The surface this binder covers is a sheet of neighbouring strands, rich in aromatic side chains and histidines and bordered by largely polar loops. It belongs to a lamprey variable lymphocyte receptor, and the 65-residue minibinder lays its second and third helices across it. All structures and outcomes here are model predictions, so experiments might tell a different story.

Target sequence: MWIKWIATLVAFGALVQSAVACPSQCSCSGTTVDCRSRRHASVPAGIPTTTQYLYLLVNQITKLEPGVFDLLVNLQHLHLNSNKLTAIPAGVFDNLTQLNHLFLNNNQLKSIPRGAFDNFKSLTHIWLYGNPWDCECRDIMYLRNWVADHTSIVMRWDGKAVNDPDSAKCAGTNTPVRAVTEASTSPSKCPGYVATTTTPTTTTPEFIPETTTSPQPVITTQKPKPLWNFNCTSIQERKNDGGDWTCALCRKR

Starting binder: DEAKEAAEELRAAFKEAVKNGDLEKMEAIMDELIKLHDKYGSKAFLYAILEAIGQYDQFIVAQRQ

The predicted pose of the binder on its target:
């Protein structure tokens, strides 16, 4: 009789801890929360703050609620790969200072919000491939610059993890995101762009109001002429040294 | 050591499960690797988990094609 009470108290203590510590439709072991392949539509509630390894791969998660990871300050591995994510909320990773592995591959991400990765202190592996990165939209430039600065940790799979900073590729062209130049992007190419009356139509000048301020550098530059009141004759002879314009003082104007 | 040998056996078994398309066995091996990593803390089990996850993910992506 009393032995049953002791066994019940021990089992209750263990059961209470386990029941409180594990989200529904996940399996928990130590600091691991394994929710893989459970058809979750969103990140489940009730993830313990002690979690170090969070497996959310192969679900149907379409978005992350802002702040969803804010209490999970002990995360070392976060697996969000093979979901249906279309965006990452600003600041959602900001408290994950112990994170060393992040899996974002095989989603529907088009860009990463500015600053999203800035608070990582321990990151050693990131997977970014298999997303339709929108390299025409100026928003790509955060990811582009970040990858260019972190080439040693960008990974893909080839039987094992392989360092490949070119594995994040642009939708449509299949060129590496880190090879994108800012000049090849535009705010007007981004989803939700709203044109204003100040948005230049100059991107389609079938007519150039070529004002007399012609821009023909072949000497188009020779054109900033000539209200210059100097004897700038000596200038023209300096074609070799950059063709300058020591008379630049002349005009400027 | 013993963790390294156990991890290697489970890695080999996982590769065979992938080759055979045996999803149930893939899940069982991943469950065991997670328990062993939690119990012993050996990096050998963690590396085996990461490798299994990569193969599992590629298998699932291929199935969606």
């Amino acid at each position: 009789m009393w032995i049953k009470w002791i066994a019940t108290l021990v089992a209750f203590g263990a059961l209470v801890q386990s029941a409180v510590a594990c989200p529904s439709q996940c399996s928990c072991s130590g600091t691991t929360v394994d929710c893989r392949s459970r058809r979750h539509a969103s990140v489940p509630a009730g993830i313990p703050t002690t979690t170090q390894y969070l497996y959310l791969l192969v679900n149907q998660i379409t978005k992350l609620e802002p702040g969803v990871f804010d209490l999970l300050v002990n995360l070392q591995h976060l697996h969000l790969n093979s979901n249906k994510l279309t965006a990452i909320p600003a600041g959602v990773f900001d408290n994950l200072t112990q994170l060393n592995h992040l899996f974002l591959n095989n989603n529907q991400l088009k860009s990463i919000p500015r600053g999203a990765f800035d608070n990582f202190k321990s990151l050693t592996h990131i997977w970014l491939y298999g997303n339709p990165w929108d390299c025409e939209c100026r928003d790509i430039m955060y990811l582009r610059n970040w990858v260019a600065d972190h080439t040693s940790i960008v990974m893909r799979w080839d039987g094992k993890a392989v360092n490949d900073p070119d594995s994040a590729k642009c939708a449509g062209t299949n060129t590496p995101v880190r090879a994108v130049t800012e000049a090849s992007t535009s705010p007007s190419k981004c989803p939700g762009y709203v044109a204003t009356t100040t948005t230049p139509t100059t991107t389609t000048p079938e007519f150039i109001p070529e004002t007399t301020t012609s821009p023909q550098p072949v000497i188009t530059t020779q054109k900033p002429k000539p209200l210059w009141n100097f004897n700038c004759t000596s200038i023209q002879e300096r074609k070799n040294d950059g063709g300058d314009w020591t008379c630049a003082l002349c005009r400027k104007r | 050591d013993e963790a390294k040998e156990a991890a290697e056996e489970l890695r080999a078994a996982f590769k065979e499960a992938v080759k055979n398309g045996d999803l149930e066995k893939m899940e069982a091996i991943m469950d065991e690797l997670i328990k062993l990593h939690d119990k012993y803390g050996s990096k050998a089990f963690l590396y085996a988990i990461l490798e299994a996850i990569g193969q599992y993910d590629q298998f699932i992506v291929a199935q969606r094609q």

Each step makes one or more swaps in the parent sequence, meaning the best binder so far. Residues are the binder's unless marked as the target's.

Problem: Would G54M, in helix 3, disrupt predicted binding?

Solution: No, it greatly enhances predicted binding. Glycine has no side chain and only grazes target W157, whereas methionine rests against target F103, W127 and W157. The binder shifts, and E51 also meets target W157. A flexible, nonpolar side chain probably fills space that glycine leaves empty among these rings. G54M joins the parent sequence.

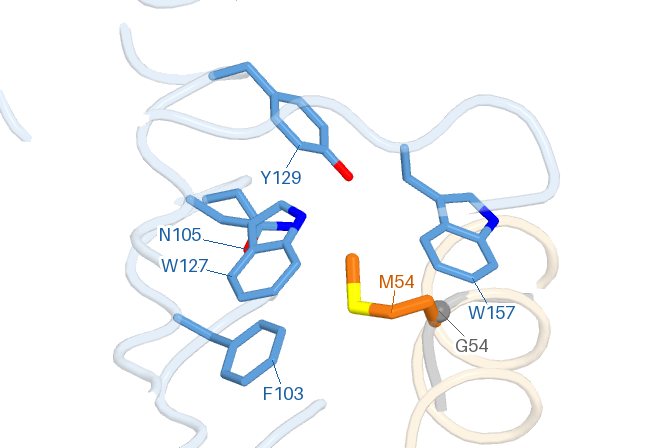
G54M near target F103, W127 and W157, with the old residue gray, the new one orange and target residues blue. The close-ups each come from a single predicted structure, whose polar contacts are dashed; the text counts only contacts that most of the models share.

Problem: Does I53L, in helix 3, make a better predicted binder than the parent sequence?

Solution: No, they are on par in the model. Both isomers lie against target Y55, L57 and H79, suggesting that either shape fits. The binder repositions and D57 reaches target V58, to no clear benefit. Isoleucine stays.

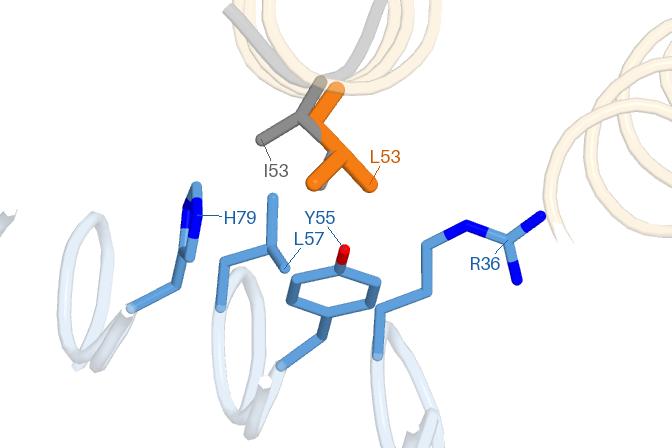
I53L beside target Y55, L57 and H79.

Problem: What is the predicted binding outcome of H37F, in helix 2?

Solution: Severely impaired binding is predicted. Histidine leans on target Y53, but with phenylalanine the binder has no reliable placement. The site may need histidine's smaller ring or its polar nitrogens, though the contacts cannot say which. The swap is dropped.

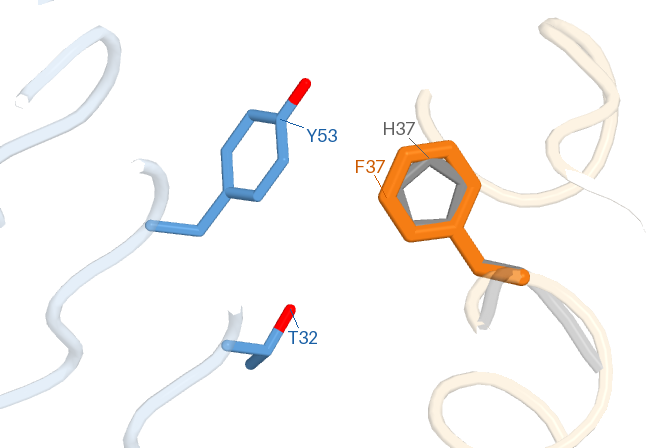
H37F beside target T32 and Y53.

Problem: Which way does computed affinity move with E5T, in helix 1?

Solution: It essentially stays put. Neither glutamate nor threonine makes lasting contact with the target, which probably explains why the charge is dispensable. The parent sequence stands.

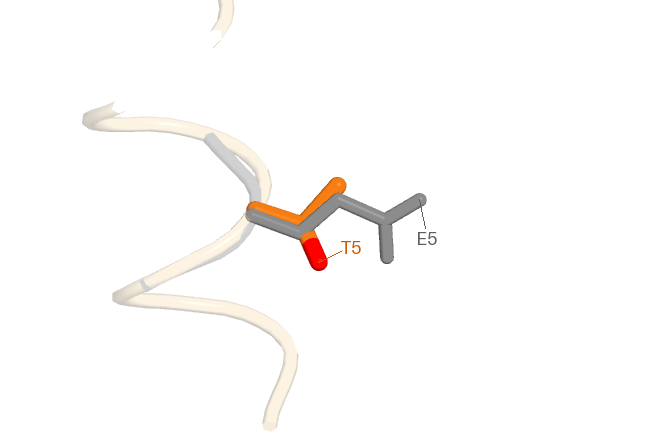
E5T, with no target residue near enough to draw.

Problem: Is the R64N variant expected to bind more strongly or more weakly?

Solution: Neither, it is predicted to be about level. At the end of helix 3, arginine only brushes target V58, N59 and S82. The shorter asparagine loses that touch at no apparent cost, and the swap is not kept.

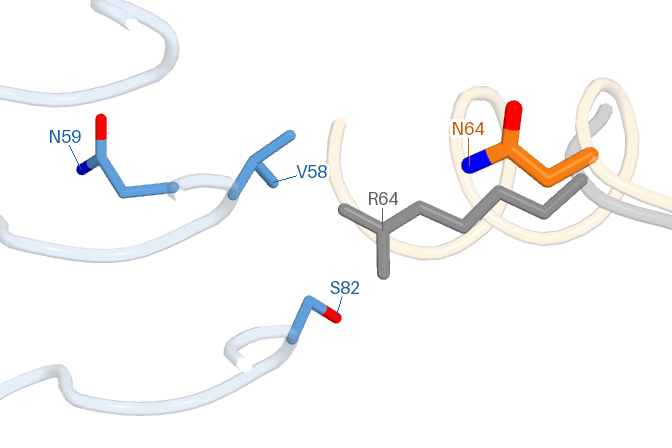
R64N near target V58, N59 and S82.

Problem: Would E8A/Y40L/D57A disrupt modelled binding?

Solution: Yes, modelled binding suffers badly, and no convincing complex emerges. E8 in helix 1 and Y40 in helix 2 have no steady target partners, but D57 in helix 3 hydrogen-bonds to target N81, S82, N105 and N106. Alanine cannot make those bonds, so D57A is the likeliest culprit, although it is not tested alone. All three are discarded.

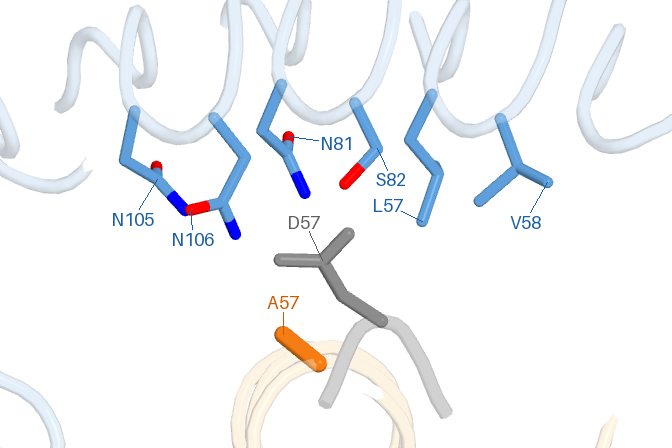
D57A among target N81, S82, N105 and N106.

Problem: Is E24A/M30I/I53L a better predicted binder than the parent sequence?

Solution: Yes, the model favors it. In helix 2, position 24 remains clear of the target, while I30 takes over methionine's contact with target R36. L53 retains target Y55, L57 and H79. As the binder shifts, D57 replaces Y56 against target V58, and E27 loses its salt bridge to target R36.

These contacts do not readily explain the gain. I53L alone is neutral, so the other swaps or the combination may be responsible. All three enter the parent sequence.

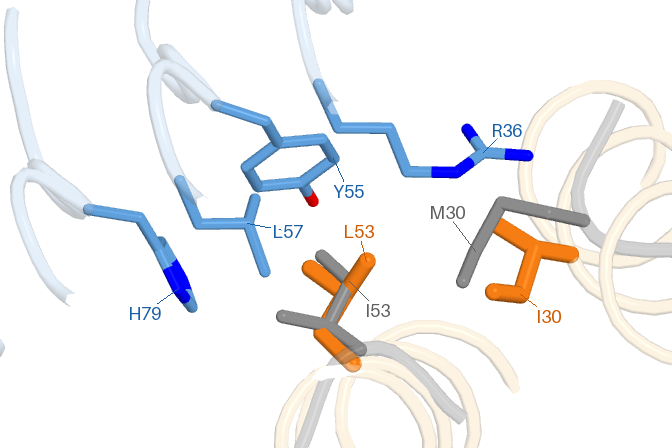
I53L and M30I with target R36, Y55, L57 and H79.

Problem: What does A6L, in helix 1, do to predicted binding?

Solution: Predicted binding is about unchanged. The binder shifts, but the larger leucine, like alanine, finds no steady partner on the target. Alanine stays.

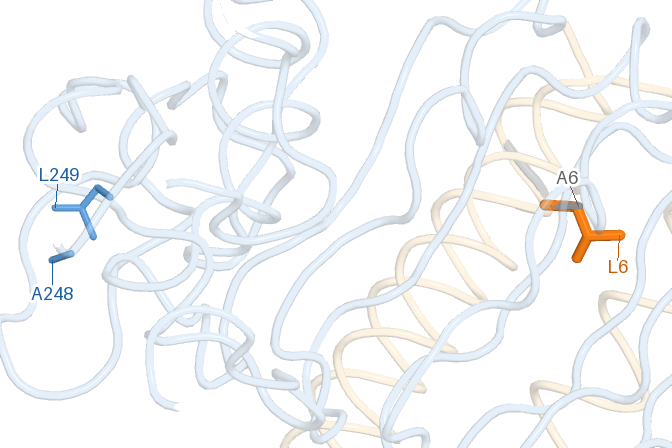
A6L with target A248 and L249.

Problem: Where does computed affinity go with H37F/D38E/F45L?

Solution: Sharply downward, and the model cannot place the binder with confidence. In the parent sequence, H37 meets target Y53, D38 in helix 2 hydrogen-bonds to target S29 and the backbone of target G30, and F45 in helix 3 makes no lasting contact. H37F is damaging alone and could account for this result. Nothing carries forward.

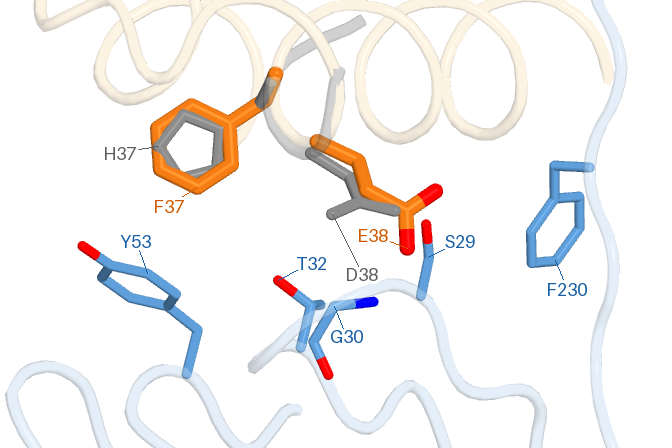
D38E and H37F near target S29, G30 and Y53.

Problem: Is E27Q/D38E/Q55A a stronger or weaker binder in the model?

Solution: Neither, it roughly matches the parent sequence. E38 still rests on target S29 and G30 but loses aspartate's hydrogen bonds. Meanwhile Q27 in helix 2 gains one to target R36, and D57 bonds to target N105 and N106, so gains may offset losses. Position 55 in helix 3 skims target W157 either way. The swaps are set aside.

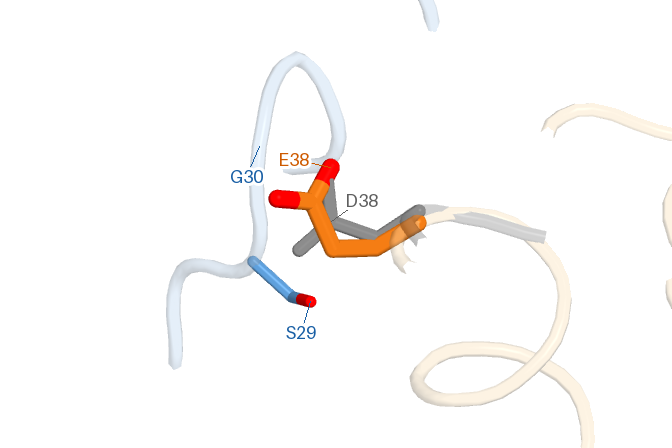
D38E beside target S29 and G30.

Problem: Would K25H/I30V/K39R, all in helix 2, disrupt predicted binding?

Solution: No, predicted binding looks undisturbed. Valine is one carbon smaller than isoleucine yet still reaches target R36, and positions 25 and 39 stay off the interface. The parent sequence is retained.

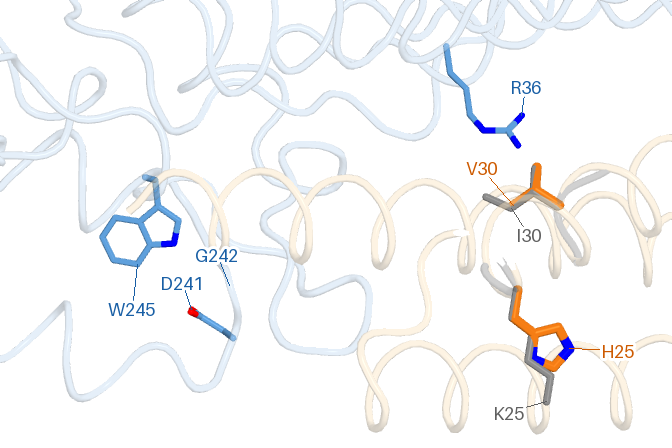
I30V and K25H with target R36, D241 and W245.

Problem: Does H37F/E51F/Y56K make a better predicted binder?

Solution: No, a far poorer one is predicted, with no dependable bound arrangement. In the parent's helix 3, E51 lies against target W157, while Y56 touches target R36 and hydrogen-bonds to target S37. Losing the tyrosine ring may hurt, but H37F is already harmful by itself and obscures the other two swaps. None is kept.

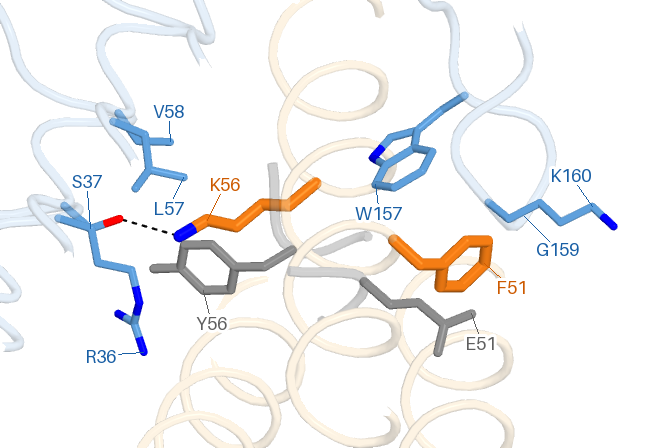
Y56K and E51F near target R36, S37 and W157.

Problem: What is the modelled binding outcome of E27Q alone?

Solution: Modelled binding hardly changes. Glutamine preserves the backbone hydrogen bond with target R36 and adds another bond to it. Perhaps giving up a negative charge beside an arginine cancels the benefit. Glutamate stays.

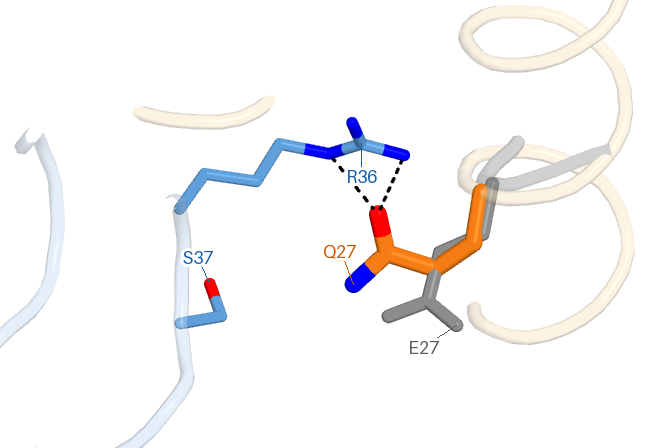
E27Q beside target R36 and S37.

Problem: Which way does predicted affinity move with D22E/L50A/D57N?

Solution: Downward in the model. L50 in helix 3 sits against target H101 and F103, and alanine loses both contacts. N57 still hydrogen-bonds to target N81 and S82 and adds target N106, but gives up aspartate's charge and its contact with target V58. Loop position 22 stays off the interface. Lost nonpolar packing is a plausible cause, though D57N may contribute. The set is dropped.

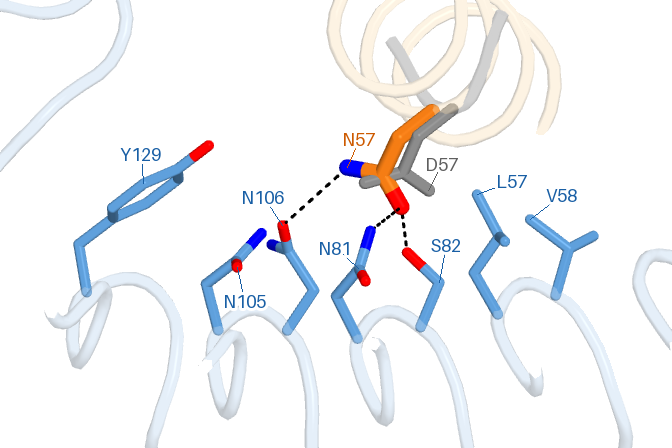
D57N among target V58, N81, S82 and N106.

Problem: Is E51R/L53W/R64K, all in helix 3, expected to bind more strongly or more weakly?

Solution: Much more weakly, the model predicts. Tryptophan keeps leucine's partners and extends to target D34 and R36. The binder shifts, and packing is lost between I30 and target R36 and between Y56 and target S37, suggesting that the big ring crowds its neighbours. R51 still meets target W157, while K64 comes near target K84, a possible repulsion. The causes cannot be separated, and the parent sequence stands.

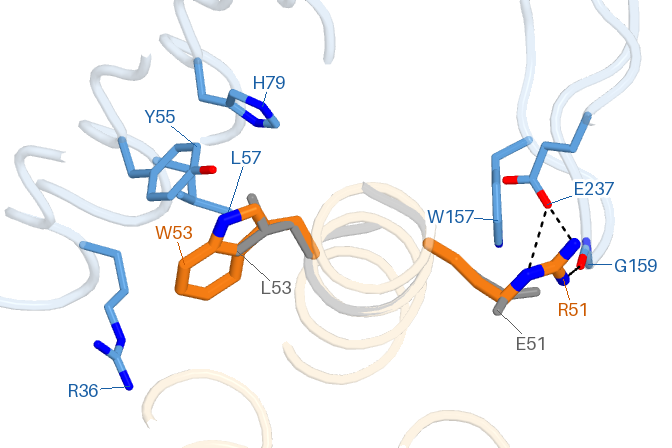
L53W and E51R with target R36, Y55, H79 and W157.

The best design overall carries E24A/M30I/I53L/G54M and is predicted to bind far better than the starting one, with a confidently modelled interface.

Final binder: DEAKEAAEELRAAFKEAVKNGDLAKMEAIIDELIKLHDKYGSKAFLYAILEALMQYDQFIVAQRQ

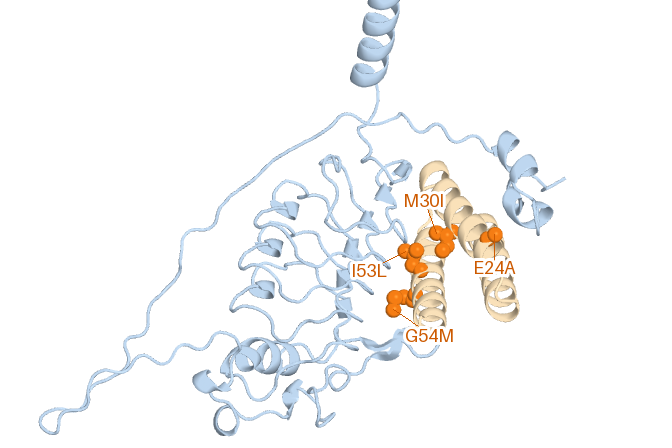
The final complex, with the target pale blue, the binder pale orange and side chains that differ from the start as orange spheres.

For this target, the predictions favor nonpolar side chains along helix 3, sized to fit the aromatic sheet. The clearest case is methionine at 54, against target F103, W127 and W157. Leucine at 50 appears worth keeping, and position 53 accepts leucine or isoleucine. At the loops, position 57 seems to need a hydrogen-bonding side chain such as aspartate, facing target N81 and S82.

On helix 2, the predictions favor histidine at 37 beside target Y53, and accept isoleucine or valine at 30 against target R36. The salt bridge from D31 to target R36 and the packing of I34, L46, I49 and I60 also form part of the interface, though no step tests them.

Above all, the predictions argue against phenylalanine at 37 and glycine at 54. Alanine at 50 or 57 and tryptophan at 53 also look risky, on the weaker evidence of combined swaps.